User: The target is a DUF7660 domain-containing protein from Streptomyces.

Target sequence: MTTTSPHHVDSREDLAAFVRALHRSHTVEGHSWTNADLASFLEALAAWIGDADGWYRNAGRDLPANGDWSFFALALRAATIYE

Starting minibinder: GPEEKIERLIERIDELSEEEAEERIDIELTFVYKEPSPEIREAAEEAMRKRGKSKEAMKEALERLKEVIREEEQ

Backbone model:
Amino acid sequence: MTTTSPHHVDSREDLAAFVRALHRSHTVEGHSWTNADLASFLEALAAWIGDADGWYRNAGRDLPANGDWSFFALALRAATIYE
Amino acid sequence: GPEEKIERLIERIDELSEEEAEERIDIELTFVYKEPSPEIREAAEEAMRKRGKSKEAMKEALERLKEVIREEEQ
Repeated sequence: MTTTSPHHVDSREDLAAFVRALHRSHTVEGHSWTNADLASFLEALAAWIGDADGWYRNAGRDLPANGDWSFFALALRAATIYE
Repeated sequence: GPEEKIERLIERIDELSEEEAEERIDIELTFVYKEPSPEIREAAEEAMRKRGKSKEAMKEALERLKEVIREEEQ
């Protein structure tokens, strides 16, 4: 089952729905997350955000200059697995 | 370190669907573009190109990336 893509998160409402889906994913399949506990999730979130220019460069996209809904959704999705 | 990250990714691919493997490669290679040598960049790009192919093709490209990283860390 495909969850909502972080690239389709374009509003506060979309982000809230994305995070609700992420919470359900943790409940149902959190055992498959590399970073299933709060401490490791937050550590990974910070690490990925610090490295995010690399992701955008790989994707051929510009790093957002300001706060960005899809950036936030992508960071949250990445934090589930990023090491 | 970076070599160990790639090694763990390769090991995990067998447990993942092709779709899951593609996403994991997309996310896990984020760090490569911080300060890549030309050789590392090329190997990482090859691994990115193998998304959409078989899991074996993805693993093979990641093995090459791992080897390039290992050689440069010596």

All structures and binding outcomes here are computed predictions, not measurements.

Binder R8 forms a salt bridge with target E83. Is R8→Q a gain or a loss?

Expert: A predicted loss. No reliable bound pose emerges, perhaps because neutral glutamine cannot replace the charge pairing.

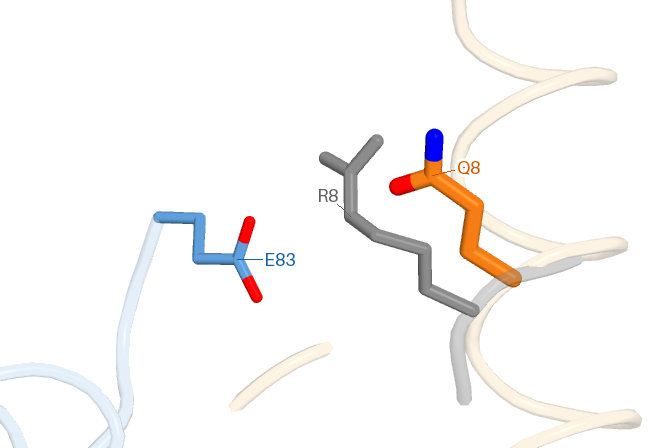
R8→Q near target E83, with the old side chain gray, the new one orange and target residues blue. In every panel, a dashed line is a polar contact in that particular model; some don't hold up in repeat predictions, and the text doesn't count them.

User: Binder L29 has no steady target contact. What happens with L29→N?

Expert: Predicted binding deteriorates, and the pose becomes uncertain. Direct contacts do not explain this; leucine may support the binder's own packing.

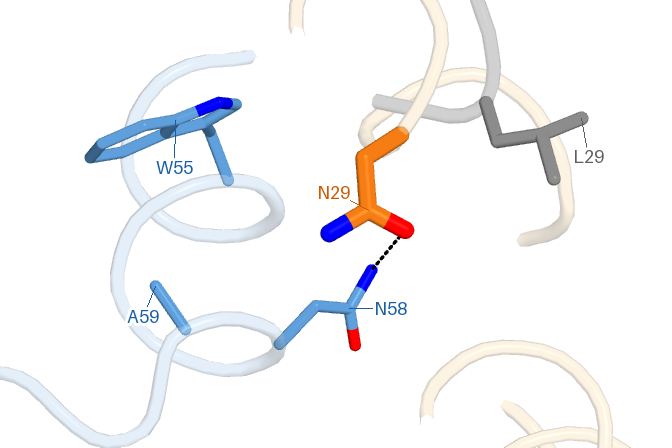
L29→N near target W55, N58 and A59.

User: Binder Y33 lies against target G54 and N58 and hydrogen-bonds to R57 and N58. Is Y33→D expected to enhance or reduce affinity?

Expert: It is expected to reduce it. No dependable pose remains, possibly because the new acid sits near target D51.

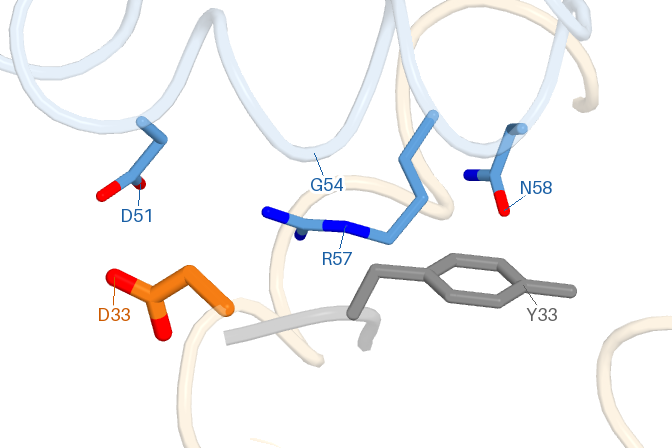
Y33→D, overlaid on the earlier pose, near target D51, G54, R57 and N58.

User: Binder E23 forms a salt bridge with target R77. Does E23→D make a better binder?

Expert: No, it is predicted to be no different, so E23 stays. The shorter acid loses the bridge, but binder D26 picks up target R77 and binder R24 bonds to the target's S32 backbone, which may compensate.

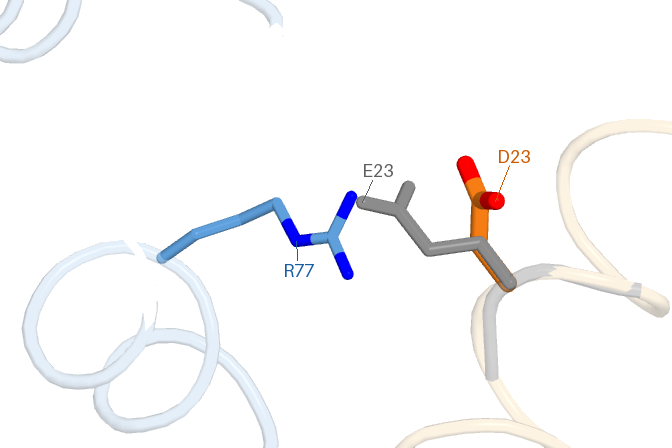
E23→D near target R77.

User: Binder M48, on helix 3, grazes target N58. Is the M48→R design stronger or weaker?

Expert: Neither, as modelled, so M48 stays. Arginine rests on target N58 and bonds to its backbone, perhaps offset by binder K34 losing its packing against target D51.

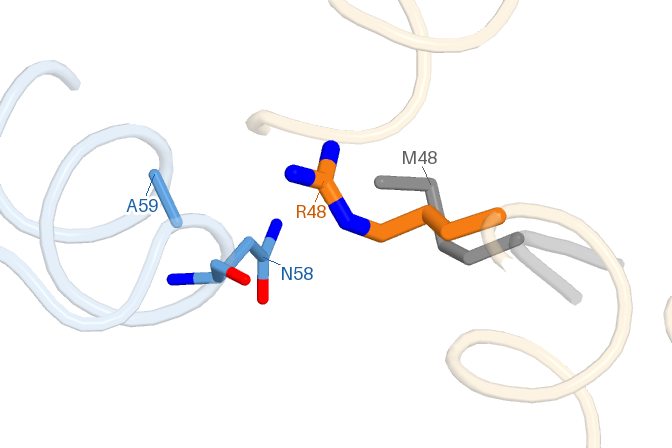
M48→R near target N58 and A59.

User: Binder K5, on helix 1, rests against target E83. Where does K5→R land relative to the baseline?

Expert: On par in the predictions, so the starting sequence remains the baseline. Arginine only brushes target Y82 and E83, though keeping the positive charge may suffice.

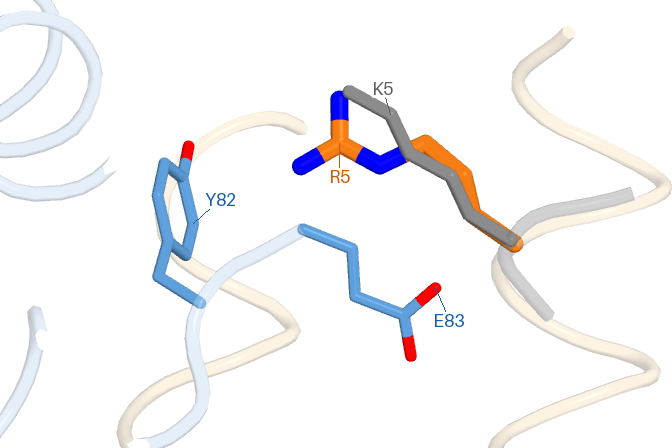
K5→R near target Y82 and E83.

User: Binder D26, on helix 2, touches and hydrogen-bonds to target W55. Is D26→Y a gain or a loss?

Expert: A predicted gain, and the new baseline. Tyrosine spreads across target W55, N58 and A59, and the binder's L29 backbone bonds to N58. Covering this partly nonpolar patch seemingly outweighs contacts lost by binder Y33 and K34.

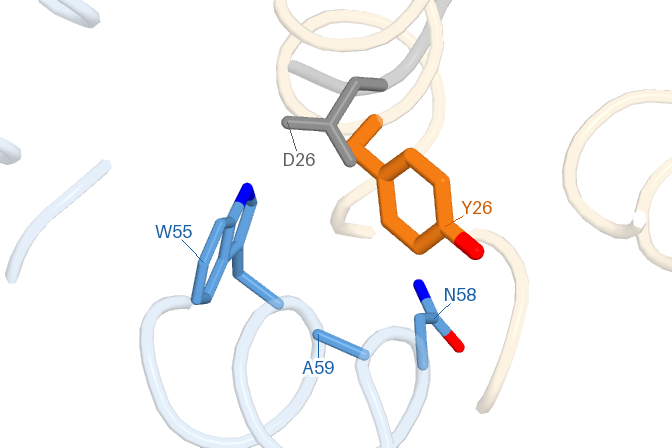
D26→Y near target W55, N58 and A59.

User: Binder R12 now skims target S32, and binder Y33 leans on target R57. What happens with R12→K plus Y33→S?

Expert: Predicted binding improves, and both changes carry forward. K12 still skims target S32, while S33 lightly touches target G54, R57 and N58. These faint contacts do not explain the gain, and neither change can be credited alone.

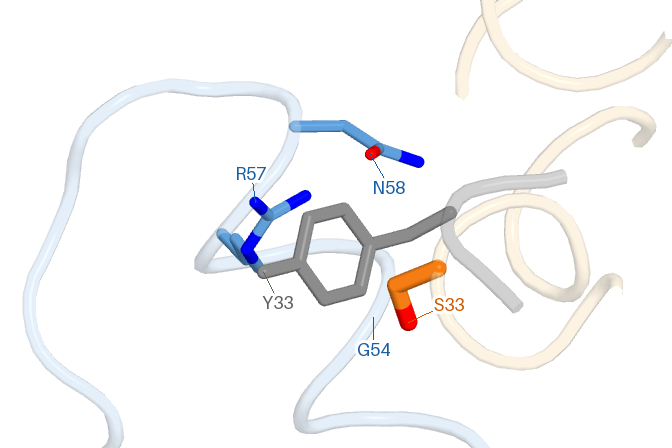
Y33→S near target G54, R57 and N58.

User: Binder R24 hydrogen-bonds to target T34 and lies against I81. Should R24→I enhance or reduce affinity?

Expert: It is expected to reduce it sharply. No reliable pose emerges. Isoleucine lacks arginine's reach and hydrogen-bonding groups, which may matter in this particular baseline.

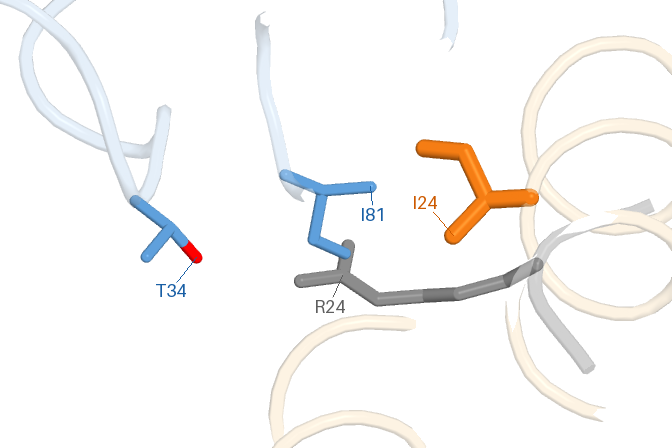
R24→I near target T34 and I81.

User: Binder K12 grazes target S32, and binder E28 sits near the like-charged target E83. Do K12→R and E28→I make a better binder?

Expert: No, a far worse one is predicted, with an uncertain pose despite removal of an apparent repulsion. Earlier baselines tolerate R12, so suspicion falls on E28→I, although it is not isolated.

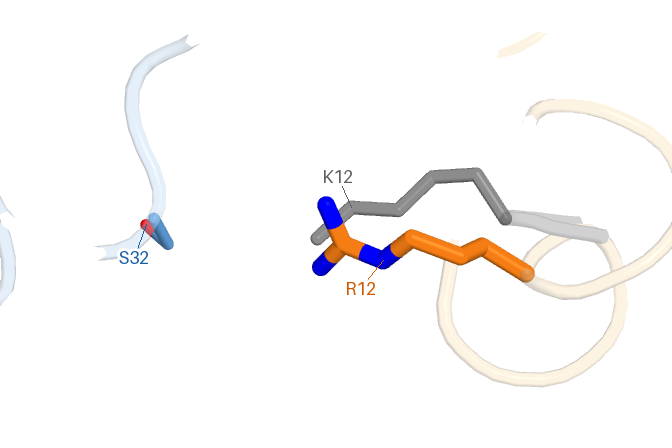
K12→R, overlaid on the earlier pose, near target S32.

User: Binder Y26 covers target W55, N58 and A59. Is the Y26→M design stronger or weaker?

Expert: Stronger, as modelled, and it becomes the baseline. Methionine touches the same residues, so the contacts alone give no reason; its flexible, nonpolar chain may fit the patch more comfortably.

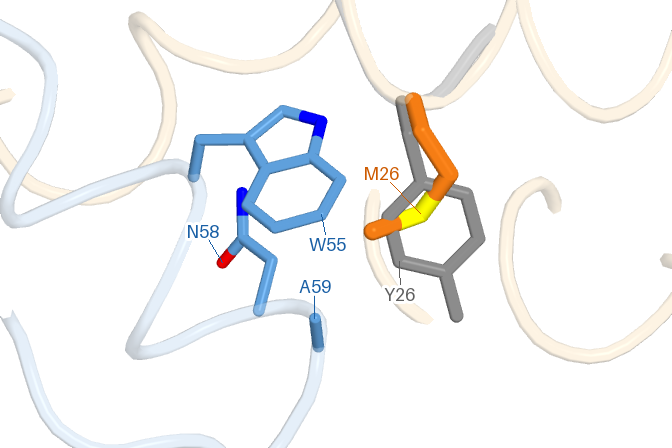
Y26→M near target W55, N58 and A59.

User: Binder K5 touches target E83, while binder R24 engages target T34 and I81. Where does K5→W with R24→I land?

Expert: On par in the predictions, and neither is kept. W5 rests on target E83 and I24 on target M1 and I81, while binder M26 loses target W55. R24's hydrogen bond therefore seems dispensable here. Either W5 or the newer M26 might explain why isoleucine is now tolerated.

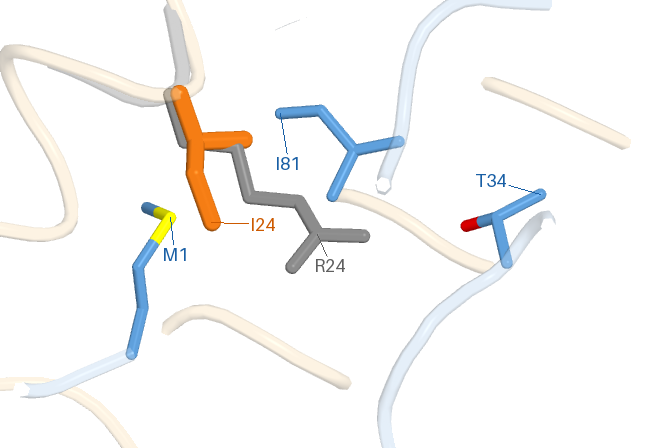
R24→I near target M1, T34 and I81.

User: Binder L29 bonds through its backbone to target N58. Is L29→A a gain or a loss?

Expert: A large predicted loss, with no trustworthy pose. Alanine could make the same backbone bond, so this result and L29→N together suggest that leucine's nonpolar bulk matters.

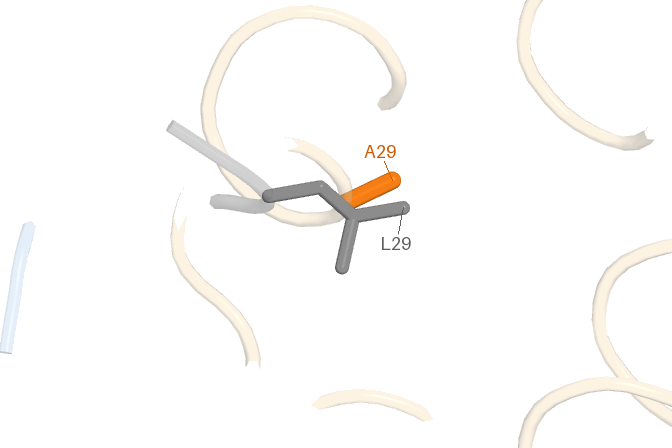
L29→A, with no target residue close enough to draw.

User: Binder T30 hydrogen-bonds to target W48 and nestles among W48, D51, W55 and Y82. What happens with T30→S?

Expert: Predicted binding improves greatly, giving a new baseline. Serine keeps the bond to target W48 and the contact with Y82. The binder's F31 backbone now bonds to target Y82, and binder V32 and S33 meet target G54 and D51, respectively. Binder L29 loses its bond to target N58, and binder K34 its bridge to target D53. Removing threonine's methyl group plausibly lets helix 2 settle more snugly.

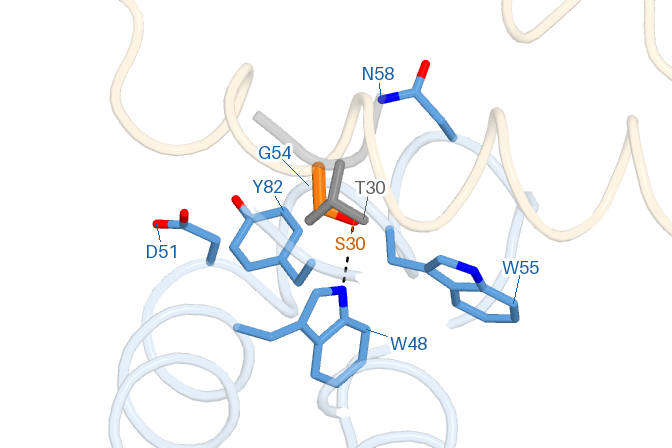
T30→S near target W48, D51, W55 and Y82.

User: Binder S30 bonds to target W48 and touches Y82. Is S30→D expected to enhance or reduce affinity?

Expert: It is expected to reduce it greatly. Aspartate touches target W55 and bonds to Y82, but loses the W48 bond and brings negative charge beside D51. The new contacts of binder F31, V32 and S33 disappear, suggesting that charge and bulk undo the snug fit.

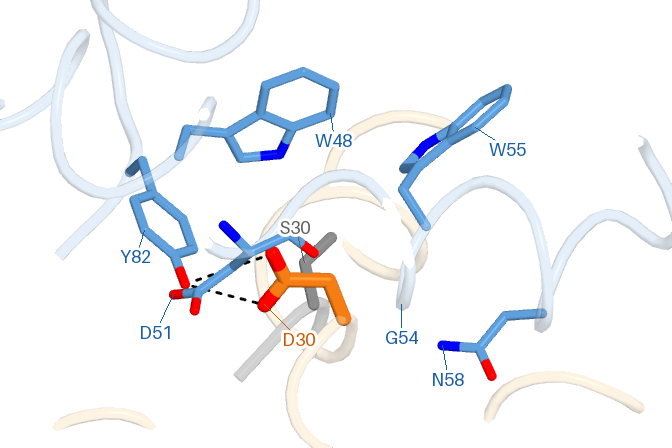
S30→D near target W48, D51, W55 and Y82.

User: Binder K5 rests on target E83, and binder M48 on target N58. Do K5→Y and M48→L make a better binder?

Expert: No, a far worse one is predicted. Both replacements keep those partners, but amid other shifts, binder R24 loses its bond to target T34 and binder V32 leaves target G54. The interface may sit less favorably, though neither change can be blamed alone.

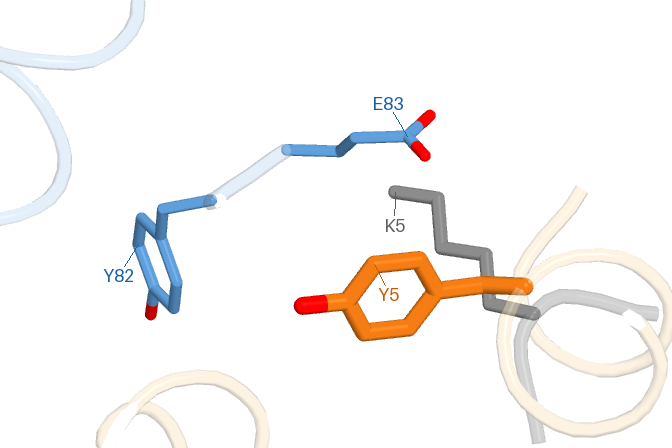
K5→Y near target Y82 and E83.

User: Binder R24 contacts target T34 and I81, and the binder's F31 backbone bonds to target Y82. Is the design with R24→H and F31→R stronger or weaker?

Expert: Neither; computed binding is equivalent, and the baseline stands. H24 keeps only target I81, while R31 forms a salt bridge with target D51. This and new contacts from binder K12 and E28 may balance packing lost by binder M26, V32 and S33.

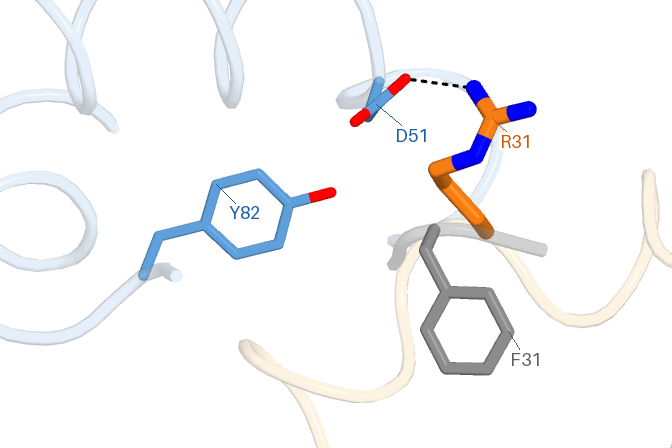
F31→R near target D51 and Y82.

User: Binder R8 pairs with target E83, and binder R51, in a loop, bonds to the target's N58 backbone. Where does R8→H with R51→Q land?

Expert: Far below the baseline in the predictions. H8 scarcely reaches target E83, Q51 has no steady partner, and binder V32 and S33 lose their packing. Losing the salt bridge probably contributes, as with R8→Q, but each change's share is unknown.

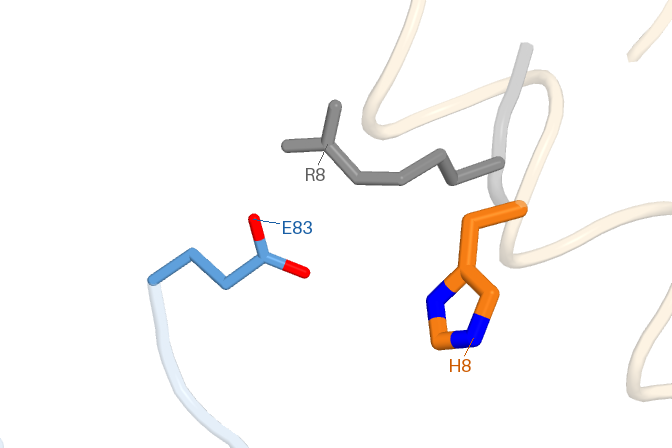
R8→H near target E83.

User: Binder K5 lies against target E83, and the binder's F31 backbone bonds to target Y82. Is K5→Y with F31→R a gain or a loss?

Expert: A large predicted loss. Y5 still touches target E83, and R31 bonds to target Y82 and the E83 backbone, but binder R24, V32 and S33 lose contacts. Both designs containing K5→Y fare badly, which implicates it without isolating it.

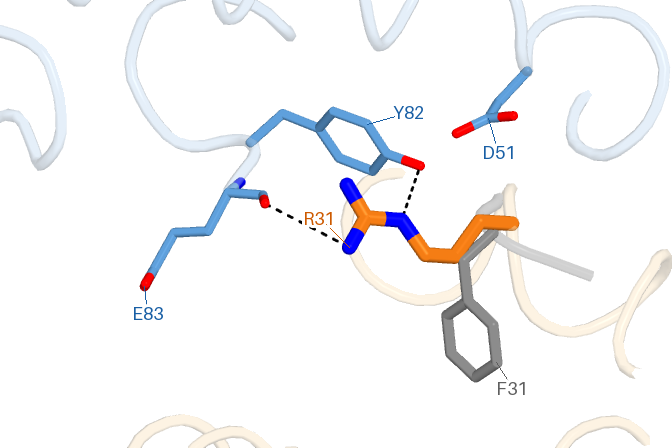
F31→R near target D51, Y82 and E83.

User: Which design is best overall?

Expert: The one carrying R12→K, D26→M, T30→S and Y33→S. It is predicted to bind far better than the start, with a confidently modelled interface.

Final sequence: GPEEKIERLIEKIDELSEEEAEERIMIELSFVSKEPSPEIREAAEEAMRKRGKSKEAMKEALERLKEVIREEEQ

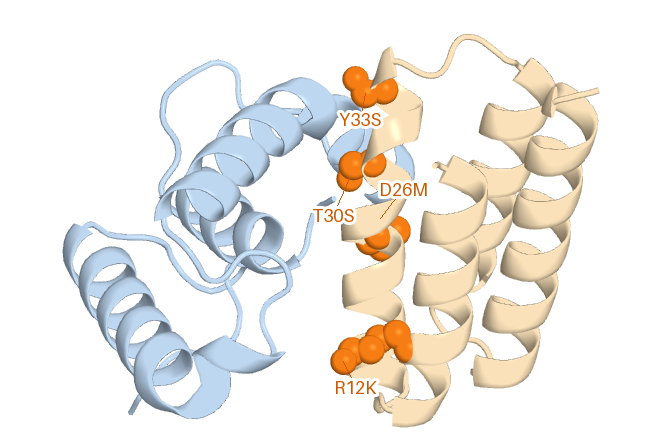
The final complex, with the target pale blue, the binder pale orange and side chains that differ from the start as orange spheres.

User: What does this target want from a binder?

Expert: The predictions favor a closely seated helix 2. On the binder, that means flexible, nonpolar M26 over target W55, N58 and A59, and small S30 bonding to target W48. Binder I27, never varied, lies against target A78, I81 and Y82. Serine suits binder position 33, though it arrives together with K12.

Around this core, the favored design pairs binder R8 with target E83 and binder K34 with target D51, while binder M48 and R51 hold target N58. Binder E23's bridge to target R77 appears replaceable.

The predictions argue against acids at binder positions 30 and 33, near target D51, and against trading away R8 or the bulk of L29. Keeping binder K5, R24 and E28 is the safer choice, although the evidence there depends on accompanying changes.